Target sequence, a KTSC domain-containing protein from a Bacillota bacterium: MNVMYSVEDFFVRIRQDAGKLKVTVWNSVGDKVVSDYVSAASLDKVWNNISKASSEAVVESIKERMK
Starting antibody Fv, heavy chain then light chain: VH: QVQLQQSGAELVRPGTSVKVSCKASGYSVNSKFYEWIKQRPGQGLEWIGVINLNKEMRNYNEKFRVKATLTADKSSSTAYMQLSSLTSDDSAVYFCARDRLKYWGQGTLVTVSA VL: DIVMTQAAPSVPVTPGESVSISCRSSKSLLLSKNNNSLFWFLQRPGQSPQVLIYRASTRASGVPDRFSGSGSGTAFTLRISRVEAEDVGVYYCMQDYQFPRTFGSGTRLEIK

Predicted structure:
């Protein structure tokens, strides 16, 4: 998987890397606010950190694309 | 409330380049992503790409990666698109848009004529 | 790239009647729960496109409630009730799911 898209005022990139997904999120002014690995087994605290740095809509968009 | 003013119509010869501008006014001065869209006469819409004024982040439709170069000037809130090696297929109206295509400029007609 | 299909190139309508315009995508546009990444635009003659609907069913500011959007996944519909002369133009769907953004070929609304 290698996709880029926008959610609210964020840009999101998801890239396959070594059996995990690398997620990068930029805010409206171009700052990288998320740079993390996720998988179906990721703990809630990982998703909560991404949500705090961006939004719940960003987290939902990533999870939807993992299905 | 965002107003997008594009540069005026261009009549140019094949093999040359042209640069279209898109200036934002009237609302937030924060950097936003600007998007560019092509519409040939009587035809549909094609997305060219996106640029962030603040950091010059760019993403292109692969169809336009060689044809178009997106740049920006944060201090004047102006985005630019340069089209190179012009052919008749490049004759179109080019729109800029902002805020996920909620705000559109008036369009710039580019006519490539021998 | 996600292919957007508007099967009808034009739709004739009598003023005061209702019309529906269809759009299909080659891939599900579901971005998050109850949130589909689909826009509808109107381009009136000689004008820039104007957003009517985003997220498949949310009207943009200032858009009359006689415009409504529905559908999910890969199939979407724009409904225009009580069509007025000012509604003449070309209607485009667009996916906002991933780059490059892609548009349908457009459906021209024609007053009979």

Every statement about binding here comes from computation, structures and outcomes alike; nothing has been measured. Residues are numbered sequentially along each chain shown.

The site on the target combines three surfaces. Strand residues V3, M4, Y5, S6, V7, F10, F11 and W26 supply much of its nonpolar character. The loops add E8 and D9, then N27 to D31. One helix contributes E60, S61, E64 and R65. The site is therefore greasy in the middle, with several acidic residues and one arginine around it.

In the starting model, the heavy chain covers F11 and the 27–31 loop: F33 and V50 pack on F11, the N54 side chain hydrogen-bonds to the backbone of V29, and K55 forms a salt bridge with D31. Heavy-chain D99 lies close to D9, a like charge. The light chain covers the helix and the M4–V7 strand through L31, S32, Y97, F99 and R101.

## Trial 1: light-chain L30R and Y97K

The mutations L30R, in CDR-L1, and Y97K, in CDR-L3, are together predicted to be deleterious, so the parent sequence stays. In the parent, L30 only brushes the target's E64, while Y97 packs on R65 and hydrogen-bonds to it through its own backbone. The variant's pose is too uncertain to show what replaces these contacts. A likely problem is K97, which sets a positive charge near the positive R65.

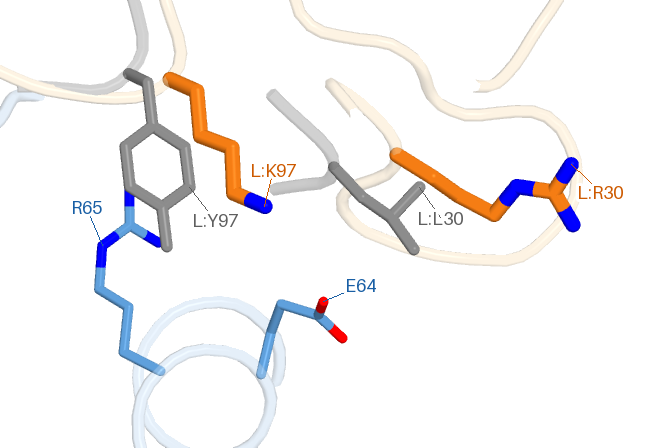
Light-chain Y97K and L30R near target E64 and R65, with old side chains gray, new ones orange and target residues blue. The close-ups each come from a single predicted structure, whose polar contacts are dashed; the discussion ignores those that don't recur across predictions.

## Trial 2: light-chain S32A and R101S

The pair S32A, in CDR-L1, and R101S, in CDR-L3, scores below the parent sequence, which is kept. S32 hydrogen-bonds to the target's E60 and packs against it; R101 hydrogen-bonds to S6. No dependable pose is available for the variant. Alanine cannot make a side-chain hydrogen bond and serine is much shorter than arginine, so both polar contacts may be weakened, though the trial cannot divide the loss between them.

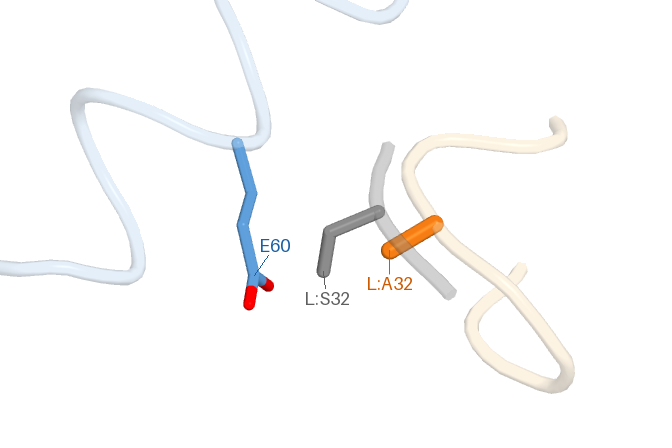
Light-chain S32A beside target E60.

## Trial 3: light-chain D96N and F99W

D96N and F99W, both in CDR-L3, are strongly disfavored by the calculation, and the parent sequence is unchanged. D96 has only slight contact with the target's S6. F99 does more: it packs on M4 and F11 and pairs with M4 backbone to backbone. The variant's contacts cannot be read with confidence, but tryptophan's larger ring may be too bulky for the space phenylalanine fills.

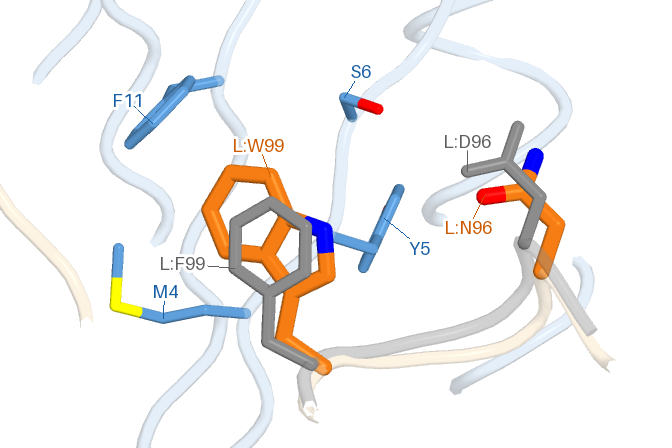
Light-chain F99W and D96N near target M4, Y5, S6 and F11.

## Trial 4: heavy-chain N52D and light-chain Y97H

With N52D in CDR-H2 and Y97H in CDR-L3, the design is computed to be unfavorable relative to the parent sequence, which remains. N52 lies lightly along the target's 27–30 loop, whereas Y97 packs on R65. The new pose is unreliable. Histidine has a smaller ring than tyrosine and may cover R65 less well, but N52D could also contribute.

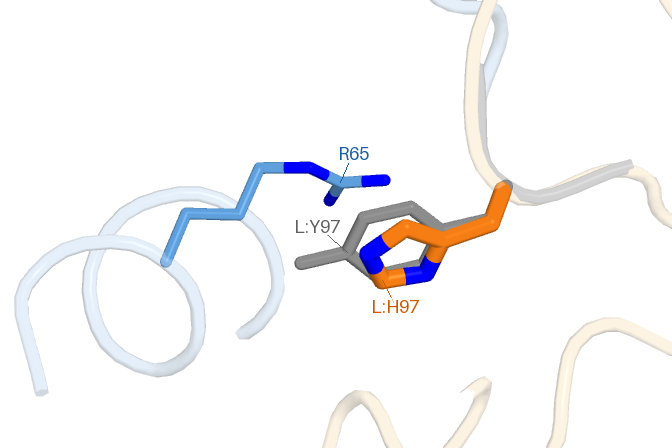
Light-chain Y97H near target R65, with the variant laid onto the earlier design's pose.

## Trial 5: light-chain Y97H and Q98R

Y97H now comes with its neighbor Q98R, and this combination too is predicted to be deleterious. The parent sequence stands. Q98 makes only light contact with the target's V3, M4 and Y5, while Y97 holds its place on R65. The variant gives no trustworthy contacts. One possible reason is that arginine brings charge to a largely nonpolar patch, alongside the loss of tyrosine.

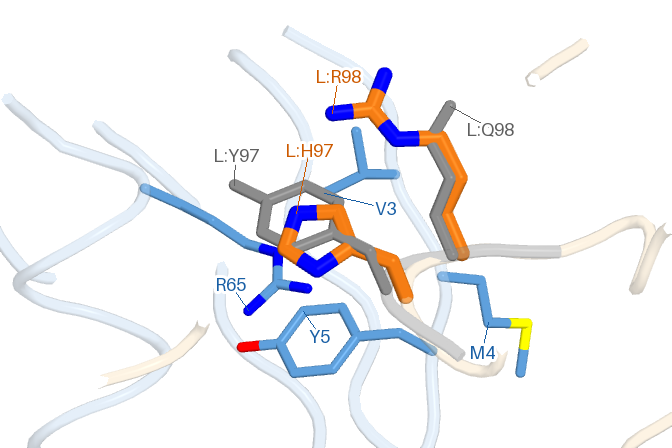
Light-chain Y97H and Q98R near target V3, M4, Y5 and R65.

## Trial 6: light-chain L31E and R101K

L31E in CDR-L1 and R101K in CDR-L3 together score below the parent sequence, so neither is carried forward. L31 packs on the target's V7 and S61, and R101 hydrogen-bonds to S6. The model does not place the variant securely. Glutamate puts a charge where leucine meets nonpolar V7, a plausible cost. Lysine keeps arginine's charge but not its broader hydrogen-bonding group.

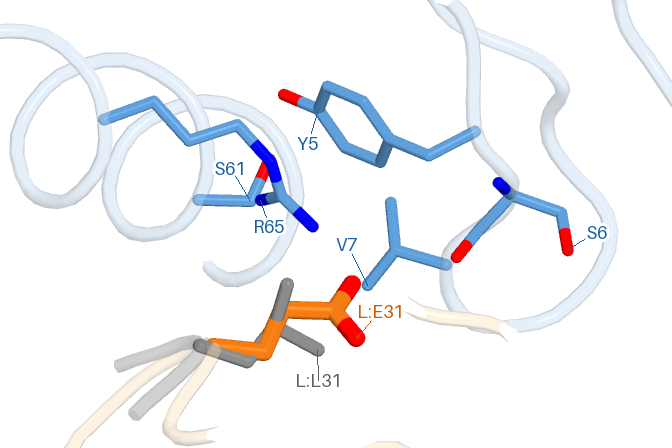
Light-chain L31E near target Y5, S6, V7, S61 and R65.

## Trial 7: heavy-chain N52D and light-chain L31Y

N52D in CDR-H2 and L31Y in CDR-L1 are together predicted to be neutral, and the parent sequence is retained. Y31 still packs on the target's V7 and S61, as L31 does. D52 keeps a light touch on V29 and G30 but no longer reaches N27 or S28. Light-chain D96 gains a hydrogen bond to S6. Tyrosine is large and partly nonpolar, which may be why it can stand in for leucine.

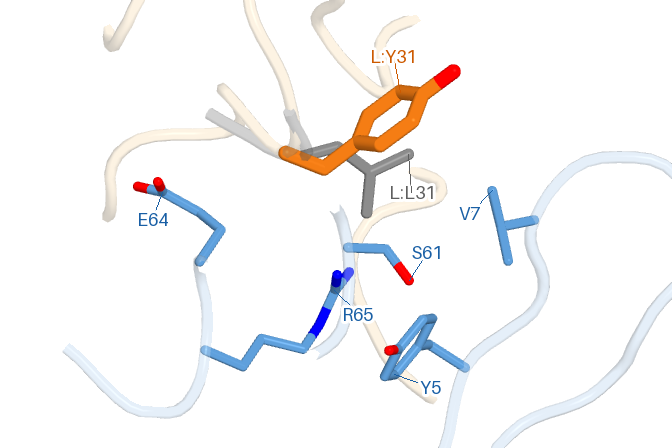
Light-chain L31Y near target Y5, V7, S61, E64 and R65.

## Trial 8: heavy-chain F33E and light-chain F99Y

F33E in CDR-H1 and F99Y in CDR-L3 are jointly disfavored by the calculation; the parent sequence holds. Both phenylalanines pack on the target's F11, with F33 also meeting S28 and F99 meeting M4. What the replacements touch is unclear from the model. Each mutation adds polarity to a nonpolar contact, and glutamate's full charge is the more drastic change, but the two effects are not separated.

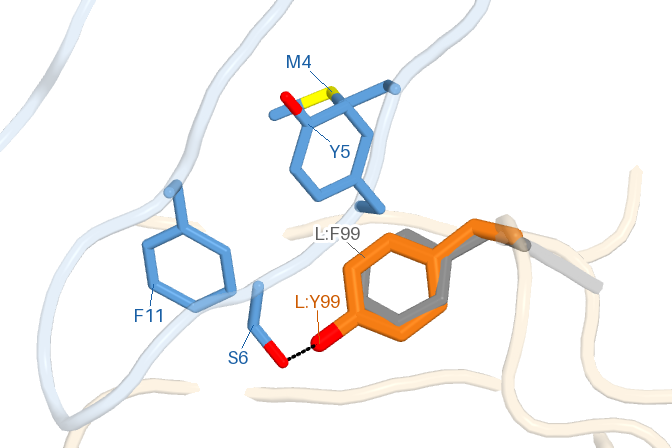
Light-chain F99Y near target M4, Y5, S6 and F11.

## Trial 9: heavy-chain K55R and light-chain L31Y

K55R in CDR-H2, combined with L31Y in CDR-L1, scores level with the parent sequence, which stays in place. Y31 again packs on the target's V7 and S61. K55 packs on G30 and pairs with D31, yet R55 settles into no lasting contact. Arginine keeps the positive charge, so the lost salt bridge is not an obvious consequence of chemistry, and the contacts do not explain why the prediction stays flat.

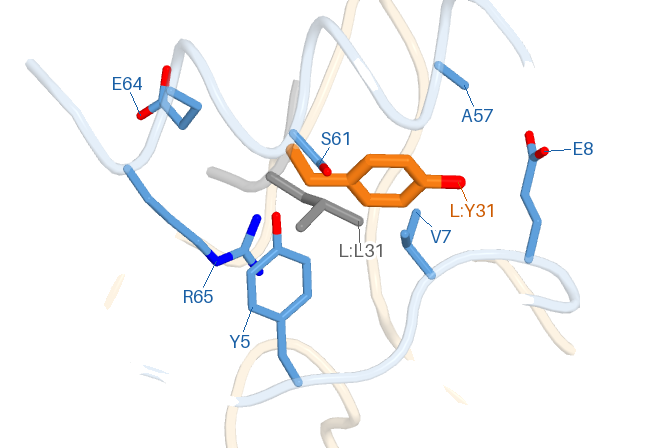
Light-chain L31Y near target V7, S61 and neighboring residues.

## Trial 10: heavy-chain N30T and R100F

N30T in CDR-H1 and R100F in CDR-H3 are together computed to be favorable, and both enter the parent sequence. R100 only skims the target's S6, V7 and E8; F100 packs on S6, D9 and F11. T30 gains a hydrogen bond from its own backbone to S28, where N30 has no steady contact. Light-chain D96 also gains a hydrogen bond to S6. An aromatic side chain suits the neighborhood of F11, a likely part of the benefit.

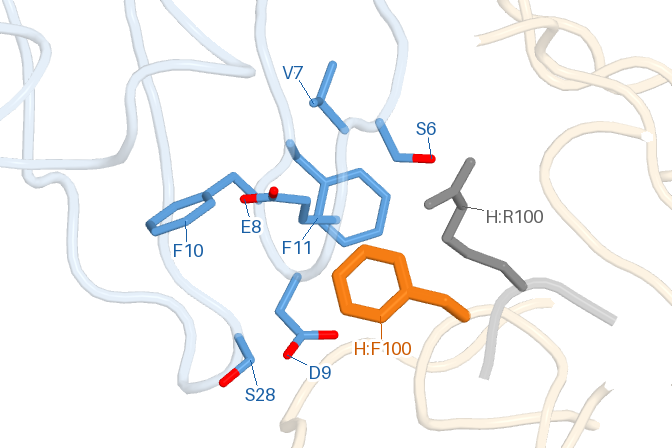
Heavy-chain R100F near target S6, D9, F11 and surrounding residues.

## Trial 11: heavy-chain V29I and light-chain R101Q

V29I in CDR-H1 and R101Q in CDR-L3 are together predicted to be highly deleterious, leaving the parent sequence as it is. V29 has no steady contact with the target, and in this parent R101 touches S6 and F11 only lightly. The variant's pose is not dependable. Glutamine is shorter than arginine and uncharged, which may matter, but such light contacts do not account for so large a drop.

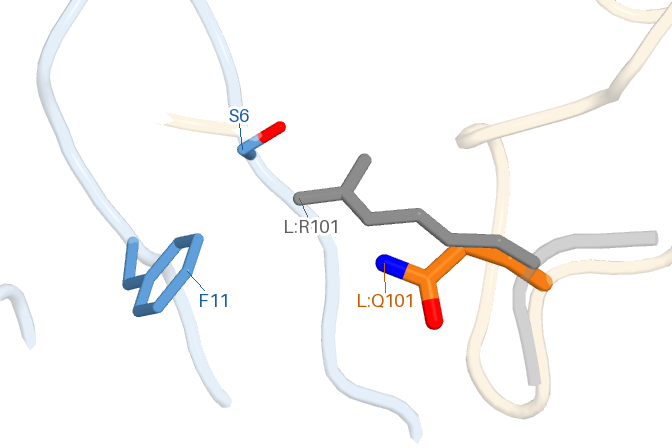
Light-chain R101Q near target S6 and F11.

## Trial 12: heavy-chain F100Y and light-chain Y97I

F100Y in CDR-H3 and Y97I in CDR-L3 together score far below the parent sequence, which is kept. F100 packs on the target's S6, D9 and F11, and Y97 on R65. Their replacements have no reliable placement. Isoleucine removes the aromatic ring beside R65, while tyrosine adds a hydroxyl to a ring already packed on F11. Either could hurt, and the trial does not say which dominates.

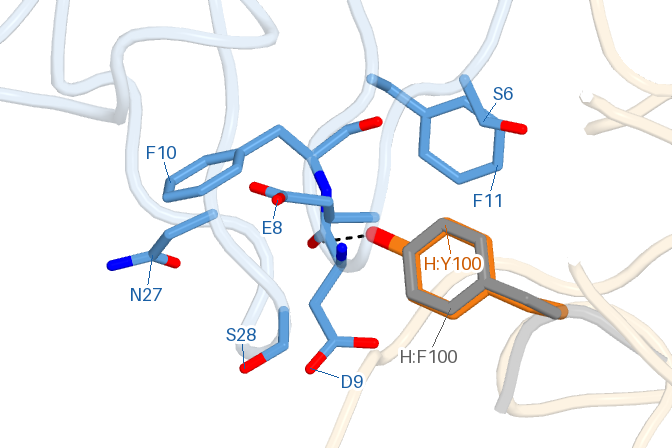
Heavy-chain F100Y near target S6, D9, F11 and surrounding residues.

## Trial 13: heavy-chain F33Y and light-chain F99L

F33Y in CDR-H1 and F99L in CDR-L3 are together strongly favored by the calculation, and both join the parent sequence. Y33 still packs on the target's F11 and S28, and its side chain now hydrogen-bonds to the backbone of N27. L99 keeps the backbone pairing with M4 and the packing on M4 and F11. The hydrogen bond from T30 to S28 disappears. The added hydroxyl of Y33 and the smaller, still nonpolar L99 may both help; their shares are unknown.

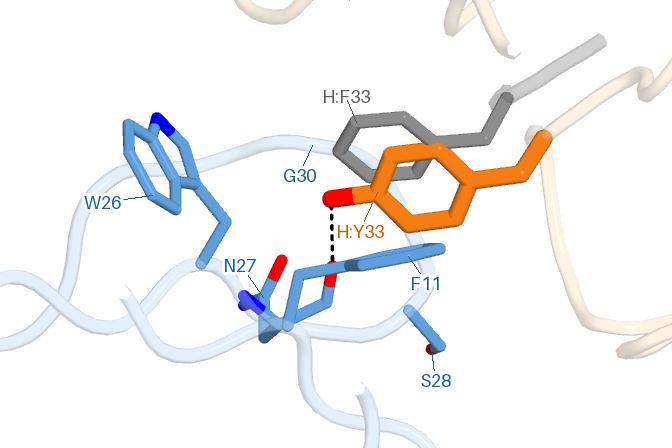
Heavy-chain F33Y near target F11, W26, N27, S28 and G30.

## Trial 14: light-chain L30R and D96S

L30R in CDR-L1 returns, now with D96S in CDR-L3, and the pair is predicted to be beneficial; both are carried forward. R30 forms a salt bridge with the target's E64, which L30 only grazes. S96 keeps the same light contact with Y5 and S6 as D96. Elsewhere, the side chain of heavy-chain N52 gains a hydrogen bond to the backbone of V29. Opposite charges at R30 and E64 offer the simplest explanation.

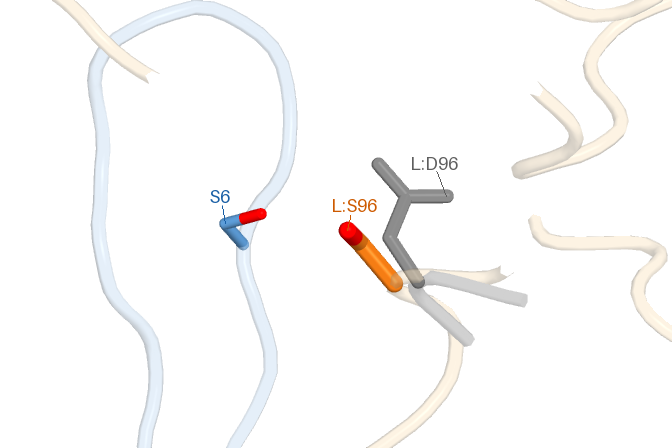
Light-chain D96S near target S6.

## Trial 15: heavy-chain K32E and E56R

K32E in CDR-H1 and E56R in CDR-H2 are together predicted to be neutral, so the parent sequence is not replaced. E32 keeps K32's backbone pairing with the target's S28 and its packing on V29. R56 gains a salt bridge with D31, while N52 and N54 gain contacts with the same loop. These additions bring no predicted improvement, and the contacts alone do not show what offsets them.

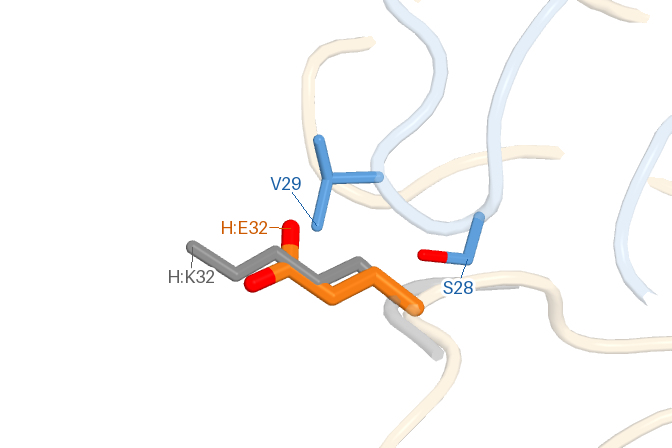
Heavy-chain K32E near target S28 and V29.

## The final design

The overall best is the parent sequence left by Trial 14. It carries heavy-chain N30T, F33Y and R100F with light-chain L30R, D96S and F99L, and is predicted to be far better than the start.

Final antibody Fv, heavy chain then light chain: VH: QVQLQQSGAELVRPGTSVKVSCKASGYSVTSKYYEWIKQRPGQGLEWIGVINLNKEMRNYNEKFRVKATLTADKSSSTAYMQLSSLTSDDSAVYFCARDFLKYWGQGTLVTVSA VL: DIVMTQAAPSVPVTPGESVSISCRSSKSLRLSKNNNSLFWFLQRPGQSPQVLIYRASTRASGVPDRFSGSGSGTAFTLRISRVEAEDVGVYYCMQSYQLPRTFGSGTRLEIK

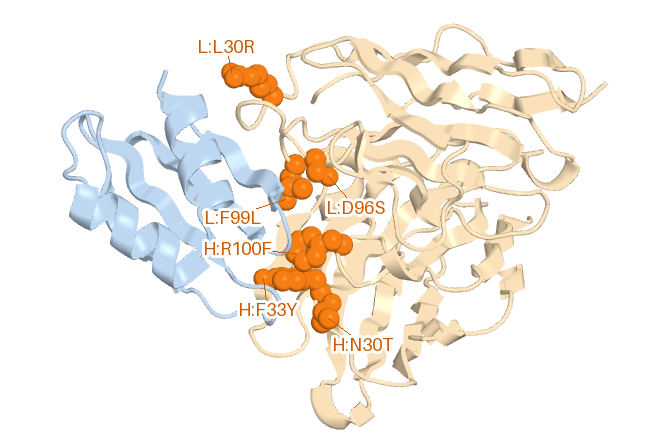
The whole final complex, with the target pale blue, the binder pale orange and the side chains that differ from the start shown as orange spheres.

## What this target wants from a binder

The predictions favor a nonpolar center. Around the target's F11, heavy-chain 100 does well as phenylalanine, and light-chain 99 as leucine, which also meets M4. Tryptophan and tyrosine at light-chain 99 both appear in disfavored pairs, so added bulk or polarity there is a risk. Heavy-chain 33 favors tyrosine, which joins packing on F11 to a hydrogen bond with the N27 backbone; glutamate there appears in a losing pair.

At the helix, light-chain 97 is best left as tyrosine against R65: lysine, histidine and isoleucine all appear only in disfavored combinations. Light-chain 30 favors arginine opposite E64, although its first pairing, with Y97K, fares poorly. Light-chain 31 accepts leucine or tyrosine against V7 and S61, while glutamate is best avoided.

Light-chain R101, near S6, is also worth keeping, since serine, lysine and glutamine all come with losses. On the 27–31 loop, heavy-chain K55 can pair with D31, but neither its replacement by arginine nor an extra salt bridge from R56 shifts the prediction. A new contact is thus no guarantee of a gain. Because every trial changes two positions at once, these preferences remain provisional.